User: The target is a putative universal stress protein from Nitrososphaera.

Target sequence: MKFTKILVCVDGSESSAKAADYAIEIAKNHGAQMIALNVVVSQLGYAYSSGAFGLVTPSTINDLLAKAKQEARKWFDEIERKAAEQGVKVKTEIVASPTSVVPAIVDYAEKNKVDLIVTGTKGRSGFTKLLLGSVASGVVTYATCPVMVVK

Starting minibinder: MEYIYIYSKVEIDGKRKTAILVYDPESGEIEAYLRDDDGNDEEVDESDYDFDALLAILAIVRR

The two are predicted to dock like this:
Amino acid sequence: MKFTKILVCVDGSESSAKAADYAIEIAKNHGAQMIALNVVVSQLGYAYSSGAFGLVTPSTINDLLAKAKQEARKWFDEIERKAAEQGVKVKTEIVASPTSVVPAIVDYAEKNKVDLIVTGTKGRSGFTKLLLGSVASGVVTYATCPVMVVK
Amino acid sequence: MEYIYIYSKVEIDGKRKTAILVYDPESGEIEAYLRDDDGNDEEVDESDYDFDALLAILAIVRR
Repeated sequence: MKFTKILVCVDGSESSAKAADYAIEIAKNHGAQMIALNVVVSQLGYAYSSGAFGLVTPSTINDLLAKAKQEARKWFDEIERKAAEQGVKVKTEIVASPTSVVPAIVDYAEKNKVDLIVTGTKGRSGFTKLLLGSVASGVVTYATCPVMVVK
Repeated sequence: MEYIYIYSKVEIDGKRKTAILVYDPESGEIEAYLRDDDGNDEEVDESDYDFDALLAILAIVRR
């Protein structure tokens, strides 16, 4: 089995940072490309696409994405730095979703021919080993490629 | 505690299932499961089924 394109889902959490570290190691061993993806869920995007508010403009959506990029810069810079130290090429991406994270991740992975998804999840001390957070559980359910979850 | 989970869709006896590996880096223990369409997990021996993709990922992670 050889992976060629690995997607890691990042949100600034400790578990997503650990997921990125594992994704870099796997990419190094396979000579794979890596994509670090952040999904922004915003009701402003929904309101704009629906036309319901009239005051939401294309410049408002662009401002939302620019702010999201500014907030994610620290996470992406650290991932890019660690990947470069290992000789791994990484592409950083932000996508906006009007409703939910899981479809955005799965659709992105399919459209970009990702063959491994790596994600973190919130841990729950004292619960069963197989209990995952809703995002990780949804990705596991709907992804068509292997999924690695770091808890 | 940190657990690592690896999931892959597999076909067993003409049925689609989800192969699951659970790895505990602290103890070094590995558990393997097959998940059916109803979401029920049955613990299995990973050597009895096609867990090759998941084991390849795990080998890198265990280093």

How does the binder sit?

Model: Its first strand pairs with the target's last strand, through backbone hydrogen bonds to target Val147, Val149 and Lys151. Its sheet meets the target loop carrying Lys129 and Leu130, while its helix lies against target Tyr22, Glu25, Ile26 and Asn29. All structures and binding outcomes here are computed from modelled interfaces, not measured. Each design is compared with the template, the best design so far.

User: Binder Arg63 hydrogen-bonds to target Asn29. What is the verdict on Arg63Asn?

Model: Neutral, by prediction, so the template stays. Asn63 only grazes target Glu25, while binder Val61 gains contact with target Ile26. That hydrogen bond at the chain's end seems dispensable.

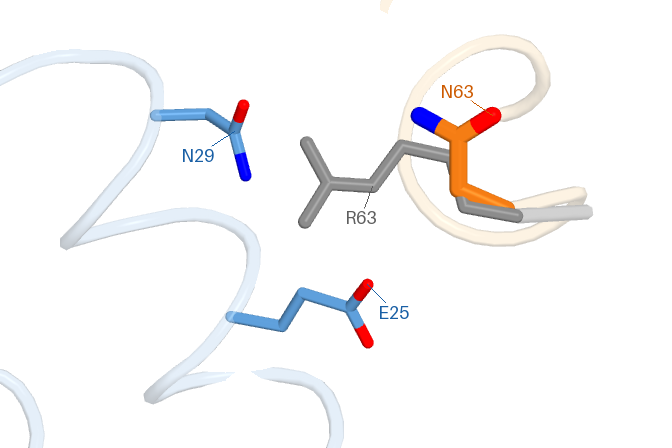
Arg63Asn near target Glu25 and Asn29, with the old side chain gray, the new one orange and target residues blue. Each close-up shows one of several predicted models, with close polar atoms joined by dashes; the discussion ignores those that don't recur across predictions.

User: Binder Ile4 rests on target Tyr22 and Met148. Does Ile4Tyr improve binding?

Model: No, a large regression is predicted. The variant finds no reliable binding position. Probably the space suits a compact hydrophobic side chain and cannot take a bulky ring.

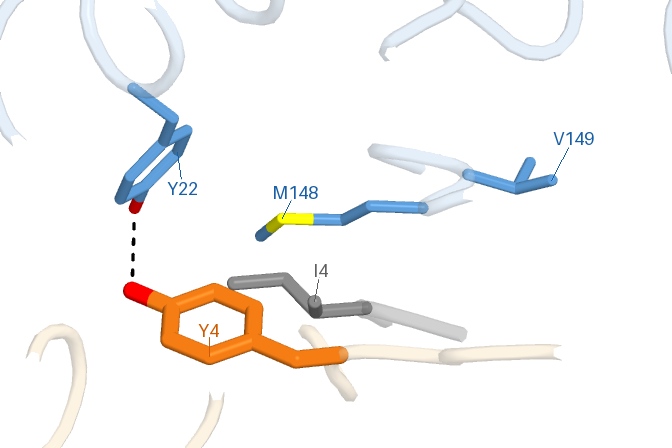
Ile4Tyr with target Tyr22, Met148 and Val149.

User: Binder Lys9 hydrogen-bonds to the backbone of target Thr141 and Ala143, and Arg63 to Asn29. Could Lys9Gly with Arg63Lys boost binding?

Model: No, the pair is expected to reduce it. Neither new residue keeps a stable contact. Since Arg63 was replaceable earlier, losing Lys9 is the likelier cause, though this design cannot separate them.

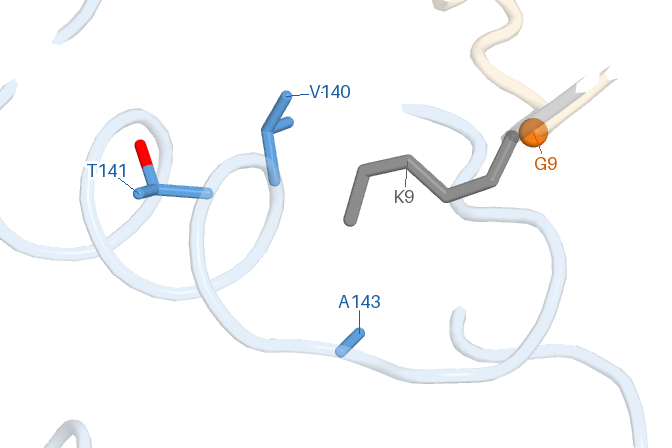
Lys9Gly with target Val140, Thr141 and Ala143.

User: Binder Ile6 brushes target Val147 and Met148. Tyr7 lies against target Leu132, Val140 and Val149 and pairs with Val147's backbone. Is Ile6Phe with Tyr7Asn a stronger binder?

Model: No, it is predicted to be far weaker. Phe6 settles on Met148, and Asn7 keeps the backbone bond but packs only against Val140. Binder Lys9 gains packing on target Thr141 and loses its bond to Ala143. Uncovering the hydrophobic patch may be costly, but Phe6 could share the blame.

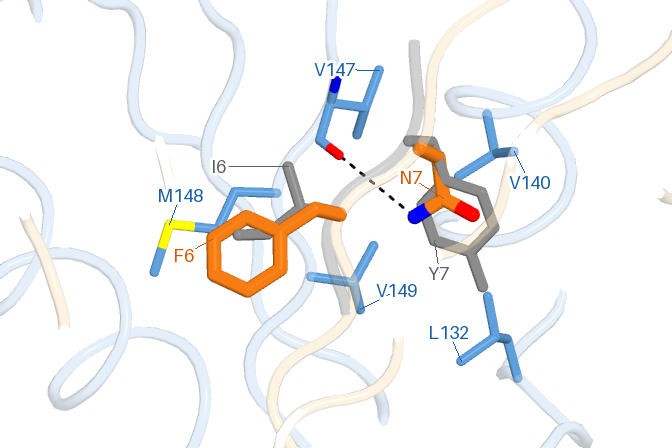
Tyr7Asn and Ile6Phe with target Leu132, Val140, Val147, Met148 and Val149.

User: Take Tyr7 alone, with that same patch and backbone bond. Is the effect of Tyr7Pro on affinity positive, negative or null?

Model: Strongly negative in the prediction, with no dependable pose. Proline lacks a backbone NH and fits strands poorly, so it probably disrupts the pairing as well as removing the ring.

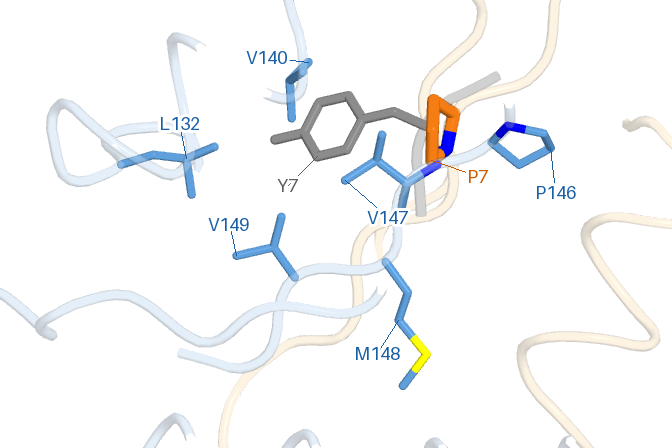
Tyr7Pro laid onto the earlier design's pose, with target Leu132, Val140 and Pro146 through Val149.

User: Back to binder Lys9 and its bonds to target Thr141 and Ala143. Verdict on Lys9Phe?

Model: Detrimental, as modelled. Phe9 merely skims Ala143. Lysine's amine can donate hydrogen bonds to backbone carbonyls at the end of this target helix. Neither phenylalanine's side chain nor glycine offers that, which would explain both results.

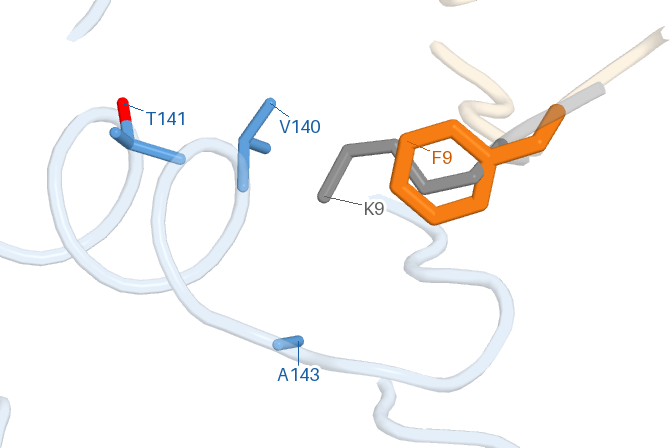
Lys9Phe with target Val140, Thr141 and Ala143.

User: Binder Tyr5 contacts target Lys129, Leu130, Leu132, Val149 and Lys151, hydrogen-bonding to the backbones of Lys129 and Val149. Arg63 bonds to target Asn29. Is Tyr5Glu with Arg63Gln an improvement?

Model: Yes, a predicted improvement, and both changes enter the template. Glu5 keeps the Val149 pairing, bonds to Leu130's backbone, packs on Leu130 and Lys151, and forms a salt bridge with Lys151. Binder Ile6 gains contact with target Met148, and binder Ile20 with Leu130. Gln63 just brushes target Glu25. An acid plausibly suits this lysine-flanked site, though neither change is tested alone.

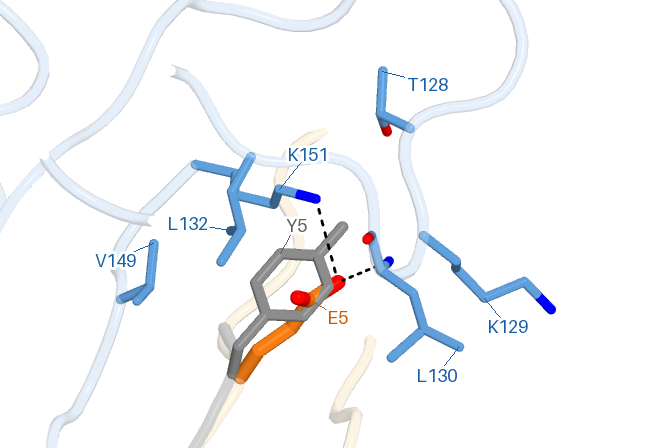
Tyr5Glu with target Thr128, Lys129, Leu130, Leu132, Val149 and Lys151.

User: Binder Tyr33 leans on target Leu130. Could Tyr33Phe boost binding?

Model: No, predicted binding stays level, and the template keeps tyrosine. Phe33 makes the same contact, suggesting that the hydroxyl adds little.

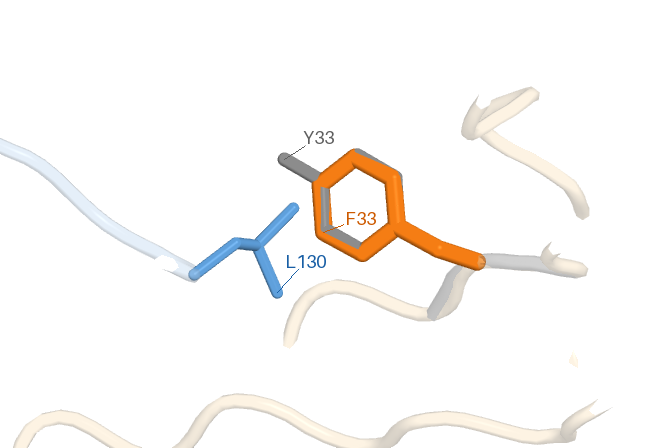
Tyr33Phe with target Leu130.

User: Binder Arg35 only grazes target Leu130. Is Arg35Lys a stronger binder?

Model: No, it is modelled as weaker. Lys35 has no lasting target contact. The charge is preserved, so arginine's reach or shape may matter, but such a faint contact explains little.

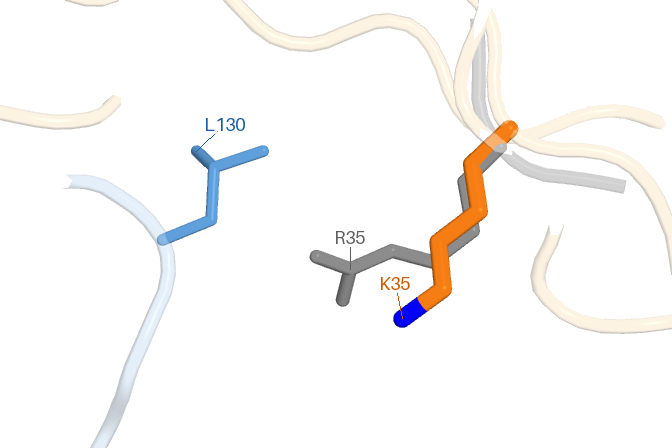
Arg35Lys with target Leu130.

User: In the binder's helix, Ile60 touches target Glu25, Ile26, Asn29 and His30. Is the effect of Ile60Val positive, negative or null?

Model: Positive, by prediction, so Val60 joins the template. It keeps those contacts except His30. A slightly smaller side chain may let the helices sit together more comfortably.

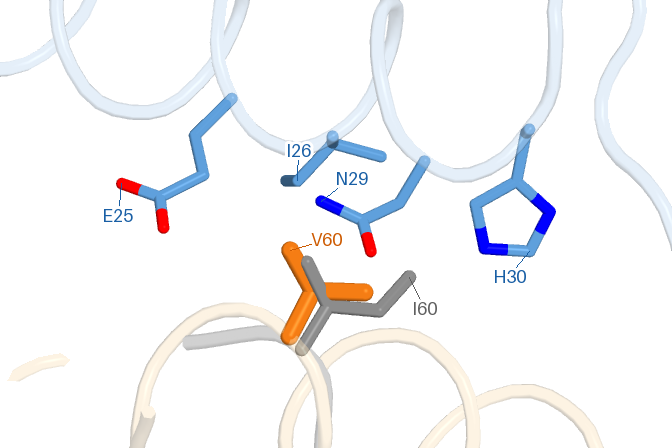
Ile60Val with target Glu25, Ile26, Asn29 and His30.

User: Binder Met1 lightly touches target Gly126 and Phe127. Verdict on Met1Ser?

Model: Beneficial in the prediction, and Ser1 is carried forward. It makes no consistent target contact, so the contacts do not explain the gain. A small polar residue may simply suit a loose chain end.

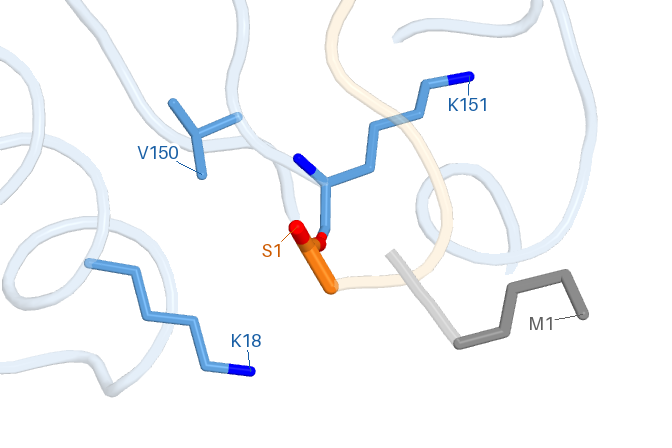
Met1Ser, with the old binder laid onto the new pose, near target Lys18, Val150 and Lys151.

User: Returning to binder Arg35, at the fringe of target Leu130, does Arg35Val improve binding?

Model: No, a regression is predicted. Val35 holds no steady contact. Binder Val22 and Tyr33 also lose target Leu130, and binder Tyr7 loses target Leu132. With lysine also falling short, arginine may support the surrounding packing indirectly.

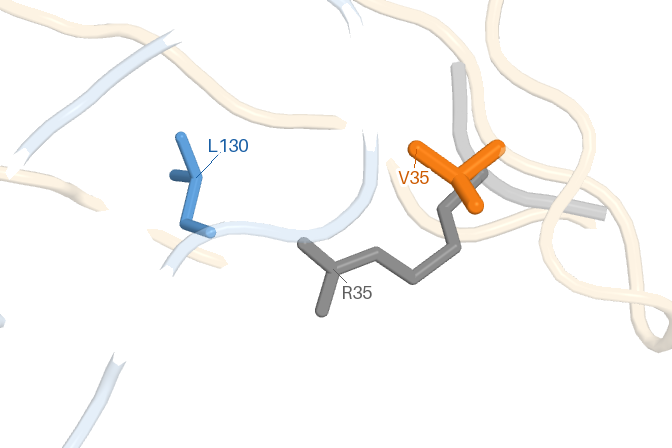
Arg35Val with target Leu130.

User: Binder Tyr3 lies on target Lys129 and pairs with the backbone of target Lys151. Could Tyr3Glu boost binding?

Model: No, it likely reduces binding in the model. Glu3 keeps the backbone bond but loses Lys129 and forms no salt bridge. Binder Glu5 gains packing on target Leu130, while binder Val22 loses both Lys129 and Leu130. The ring probably helps hold this loop, so nearby lysines alone do not make a good site for an acid.

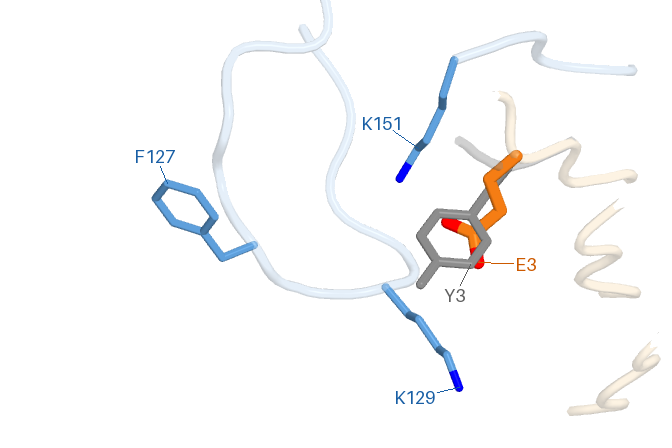
Tyr3Glu with target Phe127, Lys129 and Lys151.

User: Binder Glu5 bonds to the backbones of target Leu130 and Val149, and packs and forms a salt bridge with target Lys151. Is Glu5Arg a stronger binder?

Model: No, it is predicted to be weaker. Arg5 keeps the Val149 pairing and bonds to target Lys129's backbone, but the salt bridge disappears. So do binder Tyr3's bond to Lys151, binder Ile6's contact with target Met148 and binder Ile20's with Leu130. Repulsion from the target's lysines is a likely cause.

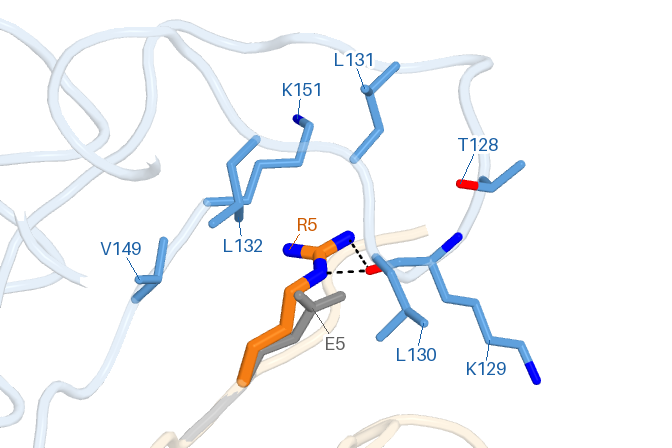
Glu5Arg with target Thr128 through Leu132, Val149 and Lys151.

User: Binder Ala53 touches the target's Met1. Is the effect of Ala53Pro positive, negative or null?

Model: Null, as computed, so alanine stays. Pro53 keeps the contact. Proline often disturbs helices, but this spot appears to tolerate it.

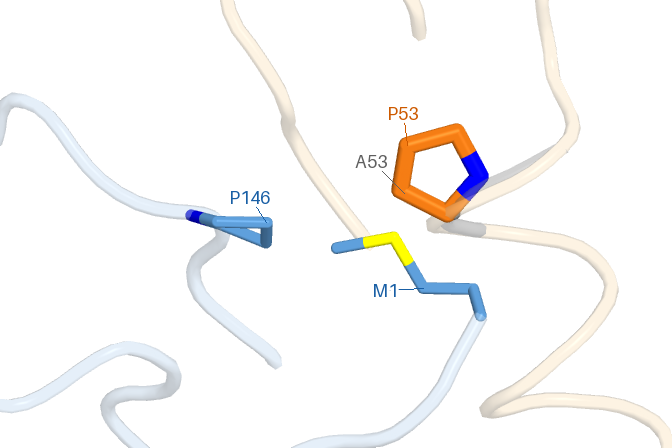
Ala53Pro with target Met1 and Pro146.

User: Consider binder Glu5 again, with its backbone partners and its salt bridge to target Lys151. Verdict on Glu5Lys?

Model: Highly detrimental, by prediction. Lys5 keeps the pairing with target Val149, bonds to target Lys129's backbone and packs on Lys129 and Leu130, but has no salt bridge. Binder Tyr3 loses its bond to Lys151, Ile20 loses Leu130, and Val22 loses Lys129. As with arginine, positive charge seems unwelcome, though the contacts leave unclear why lysine fares worse.

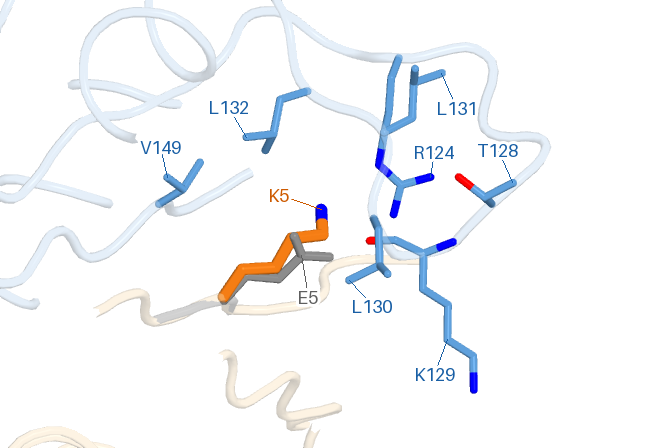
Glu5Lys with target Arg124, Thr128 through Leu132, and Val149.

User: Binder Glu2 now only brushes target Gly126 and Lys151, while binder Glu31 packs and forms a salt bridge with target Lys129. Is Glu2Arg with Glu31Asp an improvement?

Model: No, predicted binding is neither better nor worse, so the template stands. Arg2 makes backbone hydrogen bonds with Gly126 and Lys151, Asp31 keeps the salt bridge without the packing, and binder Tyr3 gains target Thr128. Both changes may be minor, or they may cancel.

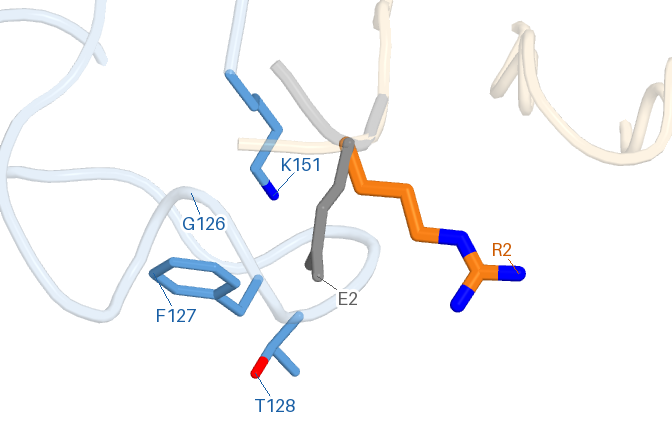
Glu2Arg with target Gly126, Phe127, Thr128 and Lys151.

User: Which design comes out best overall?

Model: The template carrying Met1Ser, Tyr5Glu, Ile60Val and Arg63Gln. It is predicted to bind far better than the start, with a confidently modelled interface in which binder Gln63 now hydrogen-bonds to target Glu25.

Final sequence: SEYIEIYSKVEIDGKRKTAILVYDPESGEIEAYLRDDDGNDEEVDESDYDFDALLAILAVVRQ

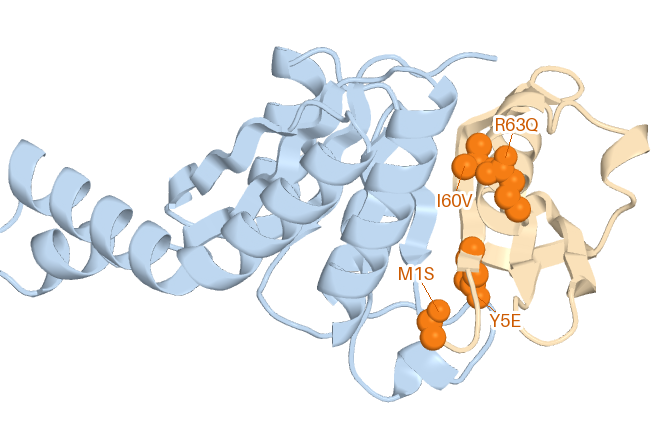
The final complex, with the target pale blue, the binder pale orange and side chains that differ from the start as orange spheres.

User: What does this target want from a binder?

Model: The predictions favor a strand paired with target Val147 through Lys151. Along it, they favor an aromatic ring at binder position 3 against target Lys129, a compact hydrophobe at 4 against Tyr22 and Met148, and an acid at 5 beside Lys151. They also favor tyrosine at 7 over target Leu132, Val140 and Val149, and lysine at 9 reaching the backbone around Thr141.

Around target Leu130, either tyrosine or phenylalanine serves at binder position 33, and arginine is preferred at 35. Valine is favored over isoleucine at 60, and serine over methionine at 1, while 53 and 63 appear more forgiving.

The predictions argue against an acid at 3, a bulky ring at 4, positive charge at 5, proline at 7, and losing the hydrogen-bond donor at 9.